Mutating a nanobody against a Weeksellaceae alpha/beta hydrolase

The target was an alpha/beta hydrolase family protein from Weeksellaceae, or possibly one domain of it: MDGYFVFLPNLEYQIGNLGESIVVNIENSVEELASRSYIDKNRLGLIGHSFGGYEATFIATHSNFFKAIVAGSGVMDLVSWSHDVQWEGWFREQAWRLESQQFRMKHSYYTDKNNYLRNSPFYHVENMKTPLLLWAGKSDYNINWYQSIYMYMAMKKLNKEGKLILFNNDGHYLTRKENQEMLYDSILNWFNTYLK

The starting binder was a 122-residue nanobody: QVQLVESGGGSVQPGESLRLSCQASGRISSFSSMAWYRQAPGKQRELVARIFSNGGPLYGDSAWGRFTISRDNTRNTVYLQMTSLNVEDTAVYYCNGISTGLGRGGRREEYWGRGTQVTVSS

A model of the two together, with the target as the first chain:
Amino acid sequence: MDGYFVFLPNLEYQIGNLGESIVVNIENSVEELASRSYIDKNRLGLIGHSFGGYEATFIATHSNFFKAIVAGSGVMDLVSWSHDVQWEGWFREQAWRLESQQFRMKHSYYTDKNNYLRNSPFYHVENMKTPLLLWAGKSDYNINWYQSIYMYMAMKKLNKEGKLILFNNDGHYLTRKENQEMLYDSILNWFNTYLK
Amino acid sequence: QVQLVESGGGSVQPGESLRLSCQASGRISSFSSMAWYRQAPGKQRELVARIFSNGGPLYGDSAWGRFTISRDNTRNTVYLQMTSLNVEDTAVYYCNGISTGLGRGGRREEYWGRGTQVTVSS
Repeated sequence: MDGYFVFLPNLEYQIGNLGESIVVNIENSVEELASRSYIDKNRLGLIGHSFGGYEATFIATHSNFFKAIVAGSGVMDLVSWSHDVQWEGWFREQAWRLESQQFRMKHSYYTDKNNYLRNSPFYHVENMKTPLLLWAGKSDYNINWYQSIYMYMAMKKLNKEGKLILFNNDGHYLTRKENQEMLYDSILNWFNTYLK
Repeated sequence: QVQLVESGGGSVQPGESLRLSCQASGRISSFSSMAWYRQAPGKQRELVARIFSNGGPLYGDSAWGRFTISRDNTRNTVYLQMTSLNVEDTAVYYCNGISTGLGRGGRREEYWGRGTQVTVSS
């Protein structure tokens, strides 16, 4: 049964405490939402993709407000990603995106190690209690799909509830109908398993 | 009606350890997260550590590698174990708690303790 409500919050972030801001702000949004509607606040799920995949995974490692989470094409480890390259026909370094754009880290890992470690979901997996479904396209040259592999393997090592779906013939966004349908069905099954 | 009461502050020498405690008193409420902040003379208040609803901690720059936050939900108490203290750790340390309205019909509010002084001097 497709009895789900979908909420897409806009989160405001503070420089230097990105991860903390994400969790505090999403919890504020959930409490506001739950006060205004017939939403079952004990059966909340979360979906994120790309930067939202990073956000959803970080929330999974710190908050118990959600009973199931789905994270697609996300960055999990800012240290390794800051040394990665974007390879879509030509070579591009990823470090500038961390230091000056979406993540606003300001400094490299070598001058601000704590900031990179504390804002990476990968280093908080031992505290995770929420079932997490990860997915990535193997043709994703924007955010390497091995970010999801690293996260999933850490979850397996620590006996955390999770699943990983890899799409062999798609990239950062799923463009093939069969892959889109497979992902939709997998998400629905994930939520039916943990929210019902 | 919830009060957060800090204890365990005091004077120590560089290199020594202290353990701060913060206990909720009065009407007990459920907290989604609890934290320690500090404010040194002439400086802005800064996050030392936060422990979230799943028990996972996050540490500010001042605490990283030296301090440990922990929480005892049965006693509504949060602790800050501080090691390798130095003069720059001298500050008033404040307990912070964010309550939740989920699950029990309460509401989300932020609470602050009155602070406990930590002094590190040679």

The site included an acidic helical stretch from target Glu20 to Glu32, a helix and loop from Phe58 to Phe65, and a flank from Asn114 to Lys129. The nanobody met it with all three CDR loops and some framework residues. Numbering is sequential along each chain and follows no antibody scheme.

Every structure and outcome here was predicted, and none was measured. Each design was compared with the baseline, the best sequence up to that point, and all mutations were in the binder.

Design 1. Phe52Leu changed a CDR2 residue whose ring rested against target Glu20, Val23 and His62. The variant looked like a far worse binder than the baseline in the prediction. No reliable complex emerged, so its contacts could not be read. Leucine is also hydrophobic, but probably could not reproduce the ring's flat surface.

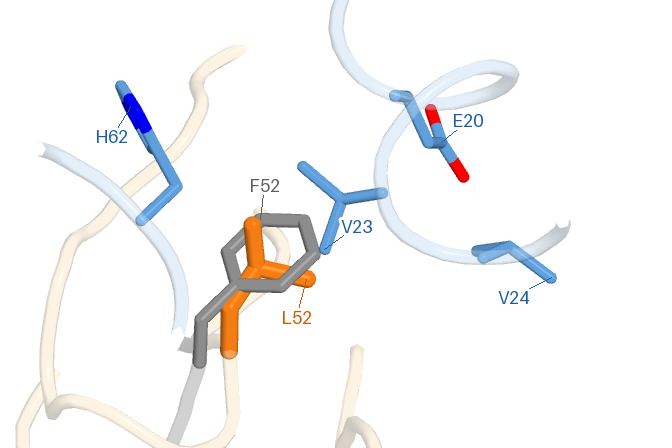
Phe52Leu near target Glu20, Val23, Val24 and His62, with the old side chain gray, the new one orange and target residues blue. Throughout, dashed lines are the polar contacts of just the one model drawn; a bond that most other predictions lack is treated as absent in the text.

Design 2. Pro57Val replaced a CDR2 proline that only grazed target His62, His124 and Asn127. Carrying valine, the binder was predicted to attach much less firmly, and its placement became uncertain. Such light contacts hardly explained the loss. Proline restricts the backbone and may have held the neighboring residues in position.

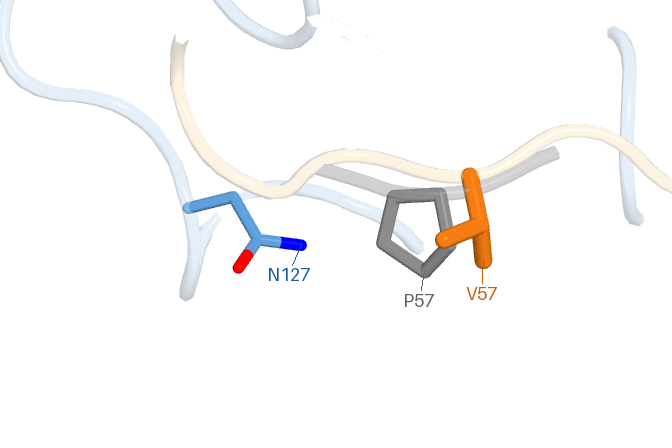
Pro57Val beside target Asn127.

Design 3. Thr100Leu altered a CDR3 residue that hydrogen-bonded to target Glu31. Against the baseline, it was predicted to leave a far poorer binder, with no dependable binding position. Leucine has no hydroxyl to offer a carboxylate, and its extra bulk may also have fitted badly.

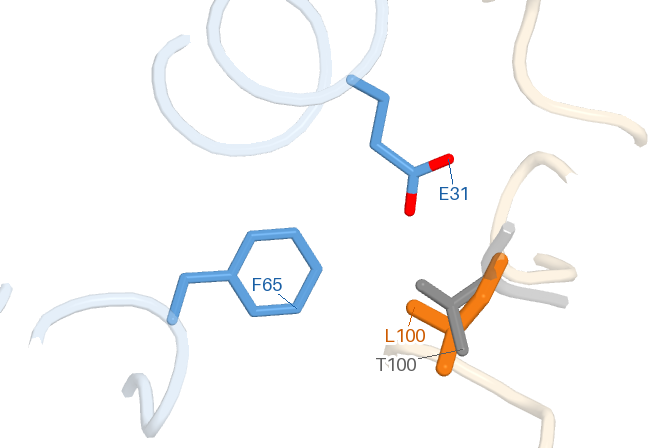
Thr100Leu, laid onto the baseline pose, with target Glu31 and Phe65.

Design 4. Arg108Lys changed a CDR3 arginine that lay against target Glu27, Asn28 and Glu31, forming salt bridges with the glutamates and a hydrogen bond with the asparagine. The variant looked like a much worse binder, and the modelled complex was unreliable. Positive charge alone was apparently insufficient: lysine lacks arginine's broad, flat end, which can engage several neighbors at once.

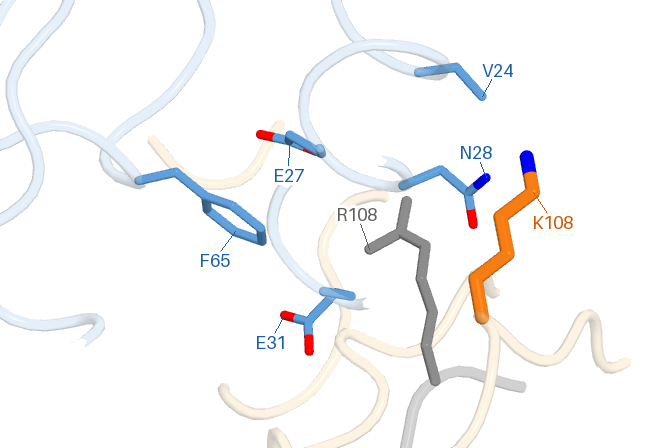
Arg108Lys near target Val24, Glu27, Asn28, Glu31 and Phe65.

Design 5. Ser32Gly removed a small CDR1 side chain that touched target Phe65. With glycine, the binder was expected to attach less firmly. The new residue merely brushed Glu27 and Phe65. Binder Ser53 picked up contact with Phe65 and binder Asn54 with Ser63, but binder Gly101 lost its backbone hydrogen bond to Lys41. Reduced packing at position 32 and a looser loop were plausible causes.

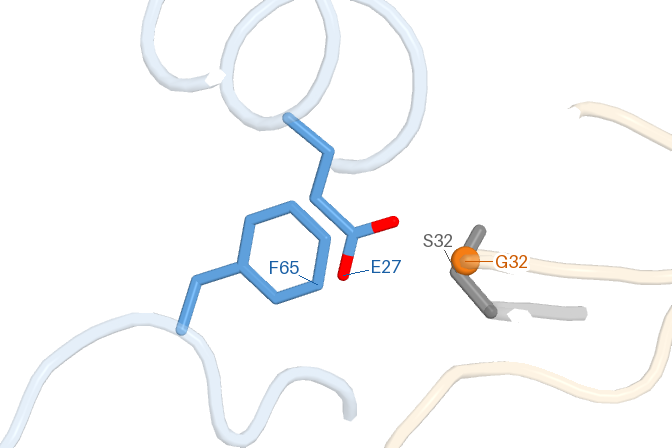
Ser32Gly with target Glu27 and Phe65.

Design 6. Asn54Glu replaced a CDR2 asparagine that hydrogen-bonded to the backbone of target Thr61 and Asn127, rested against His62 and Asn127, and bonded to Lys129 through its own backbone. The mutation was predicted to leave a far poorer binder, without a trustworthy pose. Glutamate is longer and cannot donate hydrogen bonds from its side chain, so it probably suited the nearby backbone carbonyls badly.

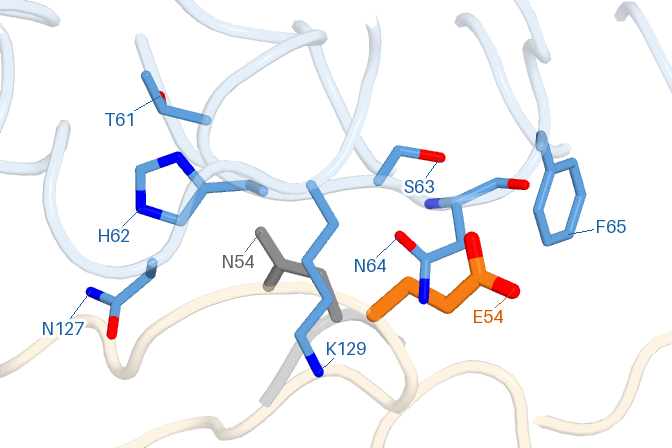
Asn54Glu, laid onto the baseline pose, among target Thr61, His62, Asn127 and Lys129.

Design 7. Asn54Gly removed that same side chain, with its bonds to the target backbone. This variant looked like a far worse binder too, and the prediction settled on no clear complex. Glycine could hardly crowd the site, which suggested that the asparagine's own interactions mattered.

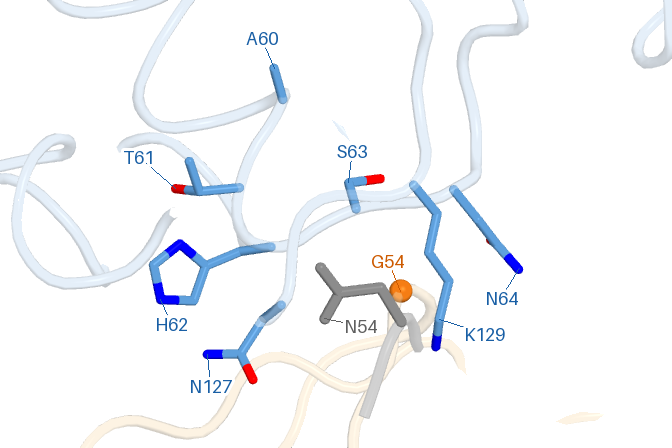
Asn54Gly among target Thr61, His62, Asn64, Asn127 and Lys129.

Design 8. Gly103Val added a side chain in CDR3, where glycine only skimmed target Lys41. Carrying it, the binder was predicted to attach about as firmly as before, and the baseline stayed unchanged. Valine likewise just skimmed Lys41, while binder Phe52 gained contact with target Val24. Position 103 seemed too peripheral for the added bulk to matter.

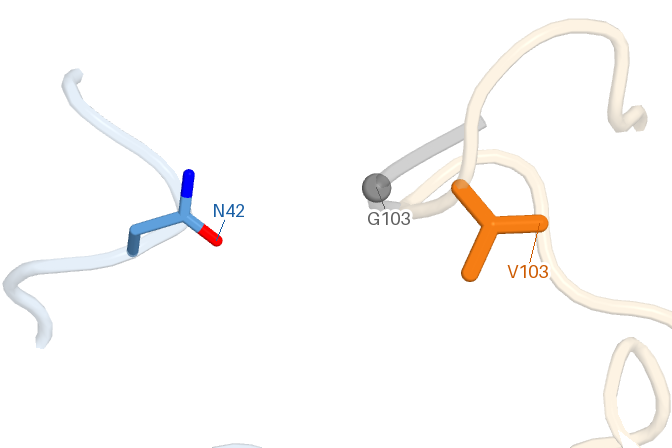
Gly103Val beside target Asn42.

Design 9. Ser32Arg put a long, positive side chain in place of the CDR1 serine touching target Phe65. It was predicted to make a better binder and became the baseline. Arginine kept the Phe65 contact and reached the acidic helix, forming a salt bridge with Glu27 and a hydrogen bond with Asn28. Binder Ser53 and Asn54 gained contacts along the target's Ser63 to Phe65 loop, while binder Trp64, Thr100 and Gly101 lost hydrogen bonds to Asn114, Glu31 and Lys41, respectively. Reach and complementary charge probably outweighed those losses.

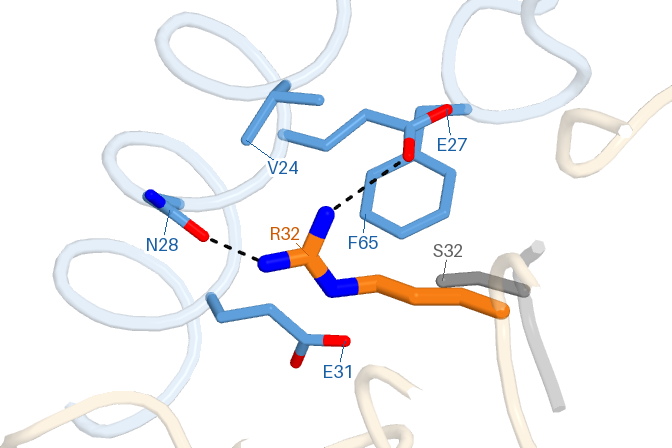
Ser32Arg with target Val24, Glu27, Asn28, Glu31 and Phe65.

Design 10. Phe52Trp enlarged the CDR2 ring lying against target Glu20, Val23 and His62. In the prediction, it looked like a far worse binder than the Arg32 baseline and could not be placed reliably. Aromatic character was apparently not enough, and the larger indole may have overfilled the space.

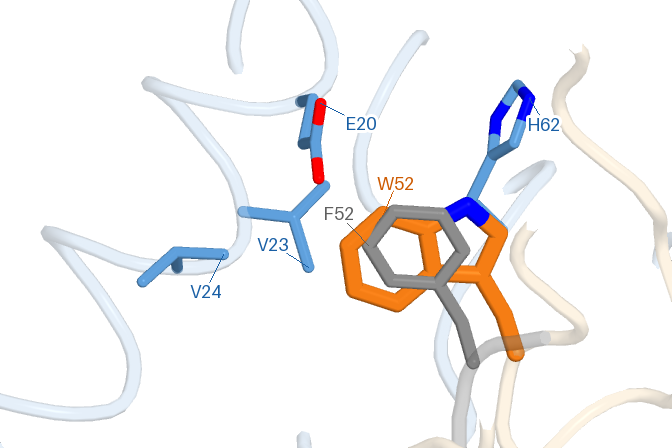
Phe52Trp near target Glu20, Val23, Val24 and His62.

Design 11. Leu58Asn changed a CDR2 leucine nestled among target Glu20, Phe58, His62 and Arg118. With asparagine, the binder was expected to attach far less firmly, and no convincing pose was found. A polar amide of similar size probably could not replace the hydrophobic packing against the target's rings.

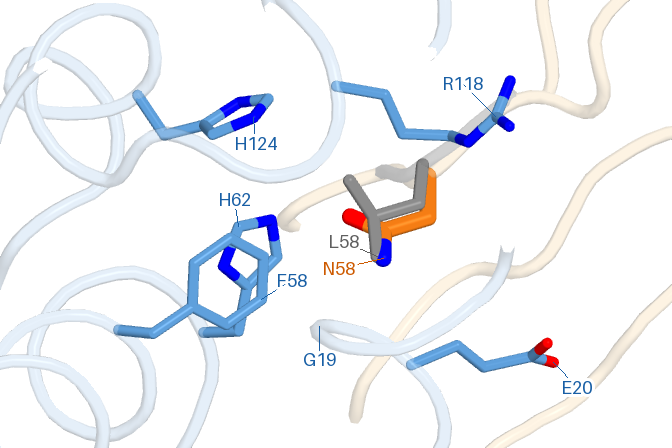
Leu58Asn, laid onto the baseline pose, among target Glu20, Phe58, His62, Arg118 and His124.

Design 12. Phe52Val put a short, branched side chain where the ring met target Glu20, Val23 and His62. Against the baseline, it was predicted to leave a much poorer binder, with an uncertain position on the target. Valine probably left a gap. Together with leucine and tryptophan, it suggested a need for phenylalanine's particular size and shape.

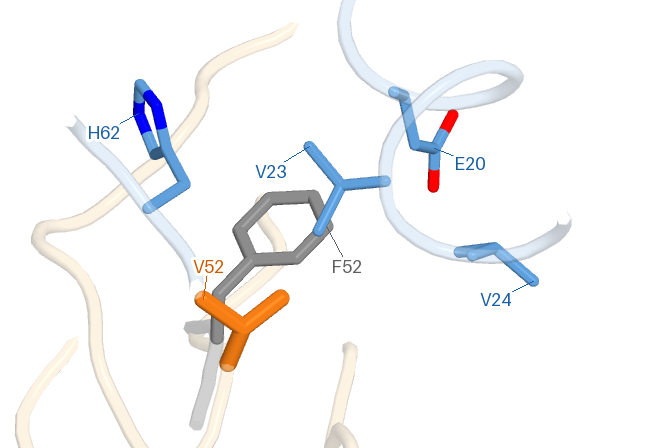
Phe52Val, laid onto the baseline pose, near target Glu20, Val23, Val24 and His62.

Design 13. Leu58Arg introduced a charge where leucine contacted target Glu20, Phe58, His62 and Arg118. The variant looked like a far worse binder, and its predicted complex was not dependable. Glu20 might have offered a salt bridge, but binder Arg50 already paired with it and target Arg118 was close. As with asparagine, losing a compact hydrophobic group was the likely problem.

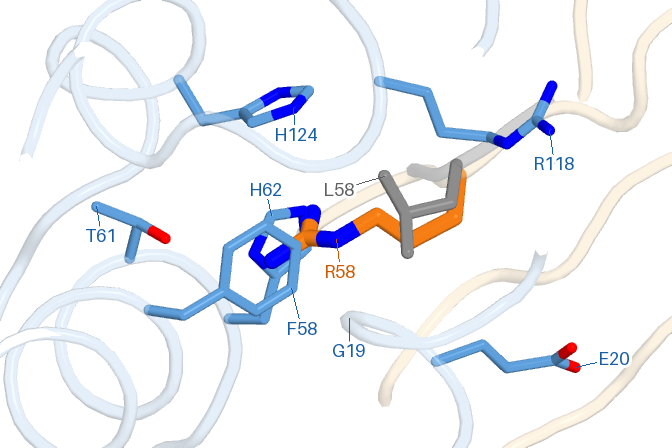
Leu58Arg, laid onto the baseline pose, among target Glu20, Phe58, His62, Arg118 and His124.

Design 14. Asn54Glu was tried again, now alongside Arg32. Here the asparagine retained its bonds to target Thr61, Asn127 and Lys129, shared a backbone hydrogen bond with His62, and lay against His62, Ser63 and Asn64. Carrying glutamate, the binder was again predicted to attach far less firmly, with no credible pose. Arg32 apparently could not compensate for disturbing this network.

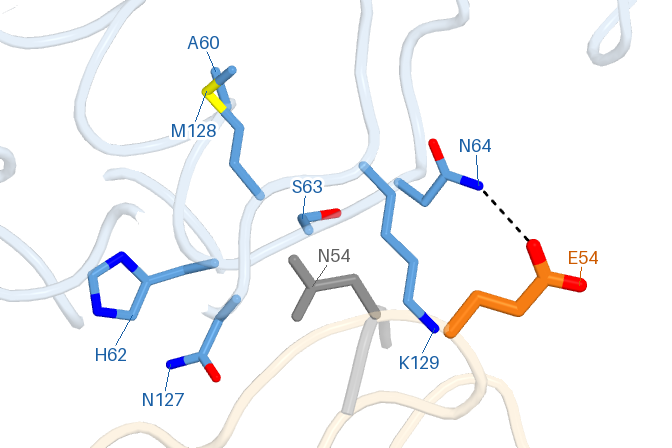
Asn54Glu among target His62, Ser63, Asn64, Asn127 and Lys129.

Design 15. Asn54His placed a ring in that same network of backbone hydrogen bonds. It was predicted to leave a far poorer binder, whose placement remained unresolved. Histidine can donate and accept hydrogen bonds, but probably could not match the geometry of asparagine's small amide.

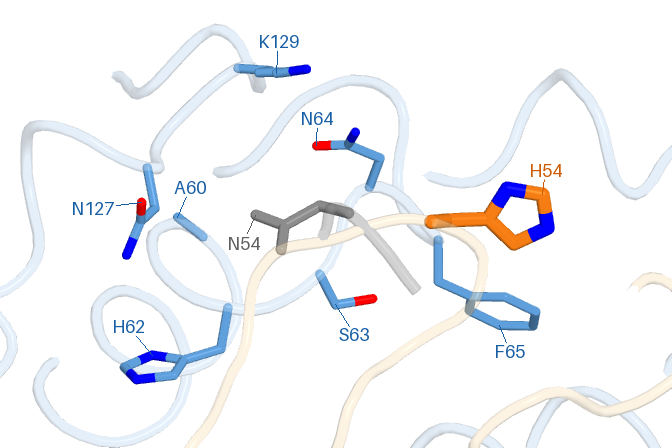
Asn54His among target His62, Ser63, Asn64, Asn127 and Lys129.

Design 16. Arg108Tyr replaced the CDR3 arginine, which in the Arg32 baseline only rested against target Asn28 and no longer formed its original salt bridges. The variant looked like a better binder in the prediction and became the baseline. Tyrosine lay along Asn28, Glu31 and Glu32 and hydrogen-bonded to Glu32. Binder Arg32 gained a hydrogen bond to the backbone of Val24, and binder Trp64 regained its bond to Asn114, although binder Asp61 lost its own bond there and some packing shifted. With Arg32 now pairing with Glu27, a flat ring with a hydroxyl probably served better than another positive charge.

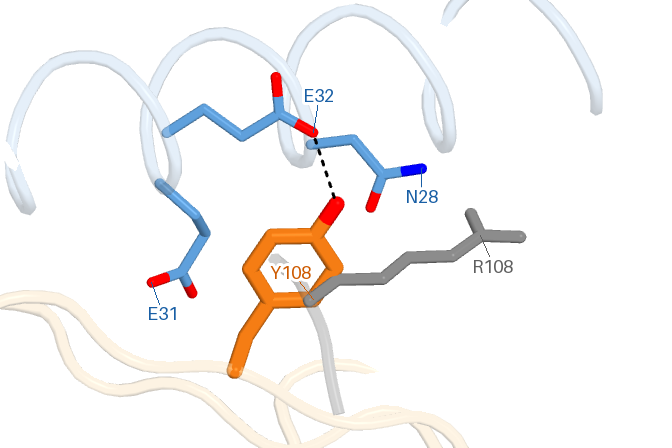
Arg108Tyr, with the old binder laid onto the new pose, beside target Asn28, Glu31 and Glu32.

The best design carried Ser32Arg + Arg108Tyr. It was predicted to bind far better than the start, with a confidently modelled interface: QVQLVESGGGSVQPGESLRLSCQASGRISSFRSMAWYRQAPGKQRELVARIFSNGGPLYGDSAWGRFTISRDNTRNTVYLQMTSLNVEDTAVYYCNGISTGLGRGGRYEEYWGRGTQVTVSS

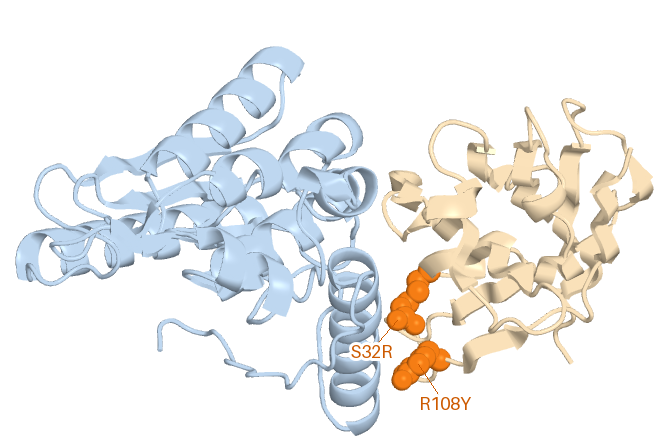
The final complex, with the target pale blue, the binder pale orange and the side chains that differ from the start as orange spheres.

For this target, the predictions favored a closely fitted CDR2: phenylalanine at 52 against target Val23 and His62, a small amide at 54 bonding to the target backbone, proline at 57, and hydrophobic leucine at 58 against target Phe58 and His62. Every replacement tried at these positions was predicted to weaken binding severely. Binder Arg50 and Asp61 formed salt bridges with target Glu20 and Arg118, and binder Trp64 covered Asn114 and Leu117, but these positions went untested.

Along the acidic helix, the predictions favored a long, positive side chain at 32 reaching target Glu27, threonine's hydroxyl at 100 for Glu31, and tyrosine at 108 reaching Glu32, the last tested only with Arg32 present. They argued against glycine at 32, leucine at 100 and lysine at 108, and showed no benefit from extra bulk at 103. Above all, they favored preserving the CDR2 fit while extending contact along the helix from CDR1 and CDR3.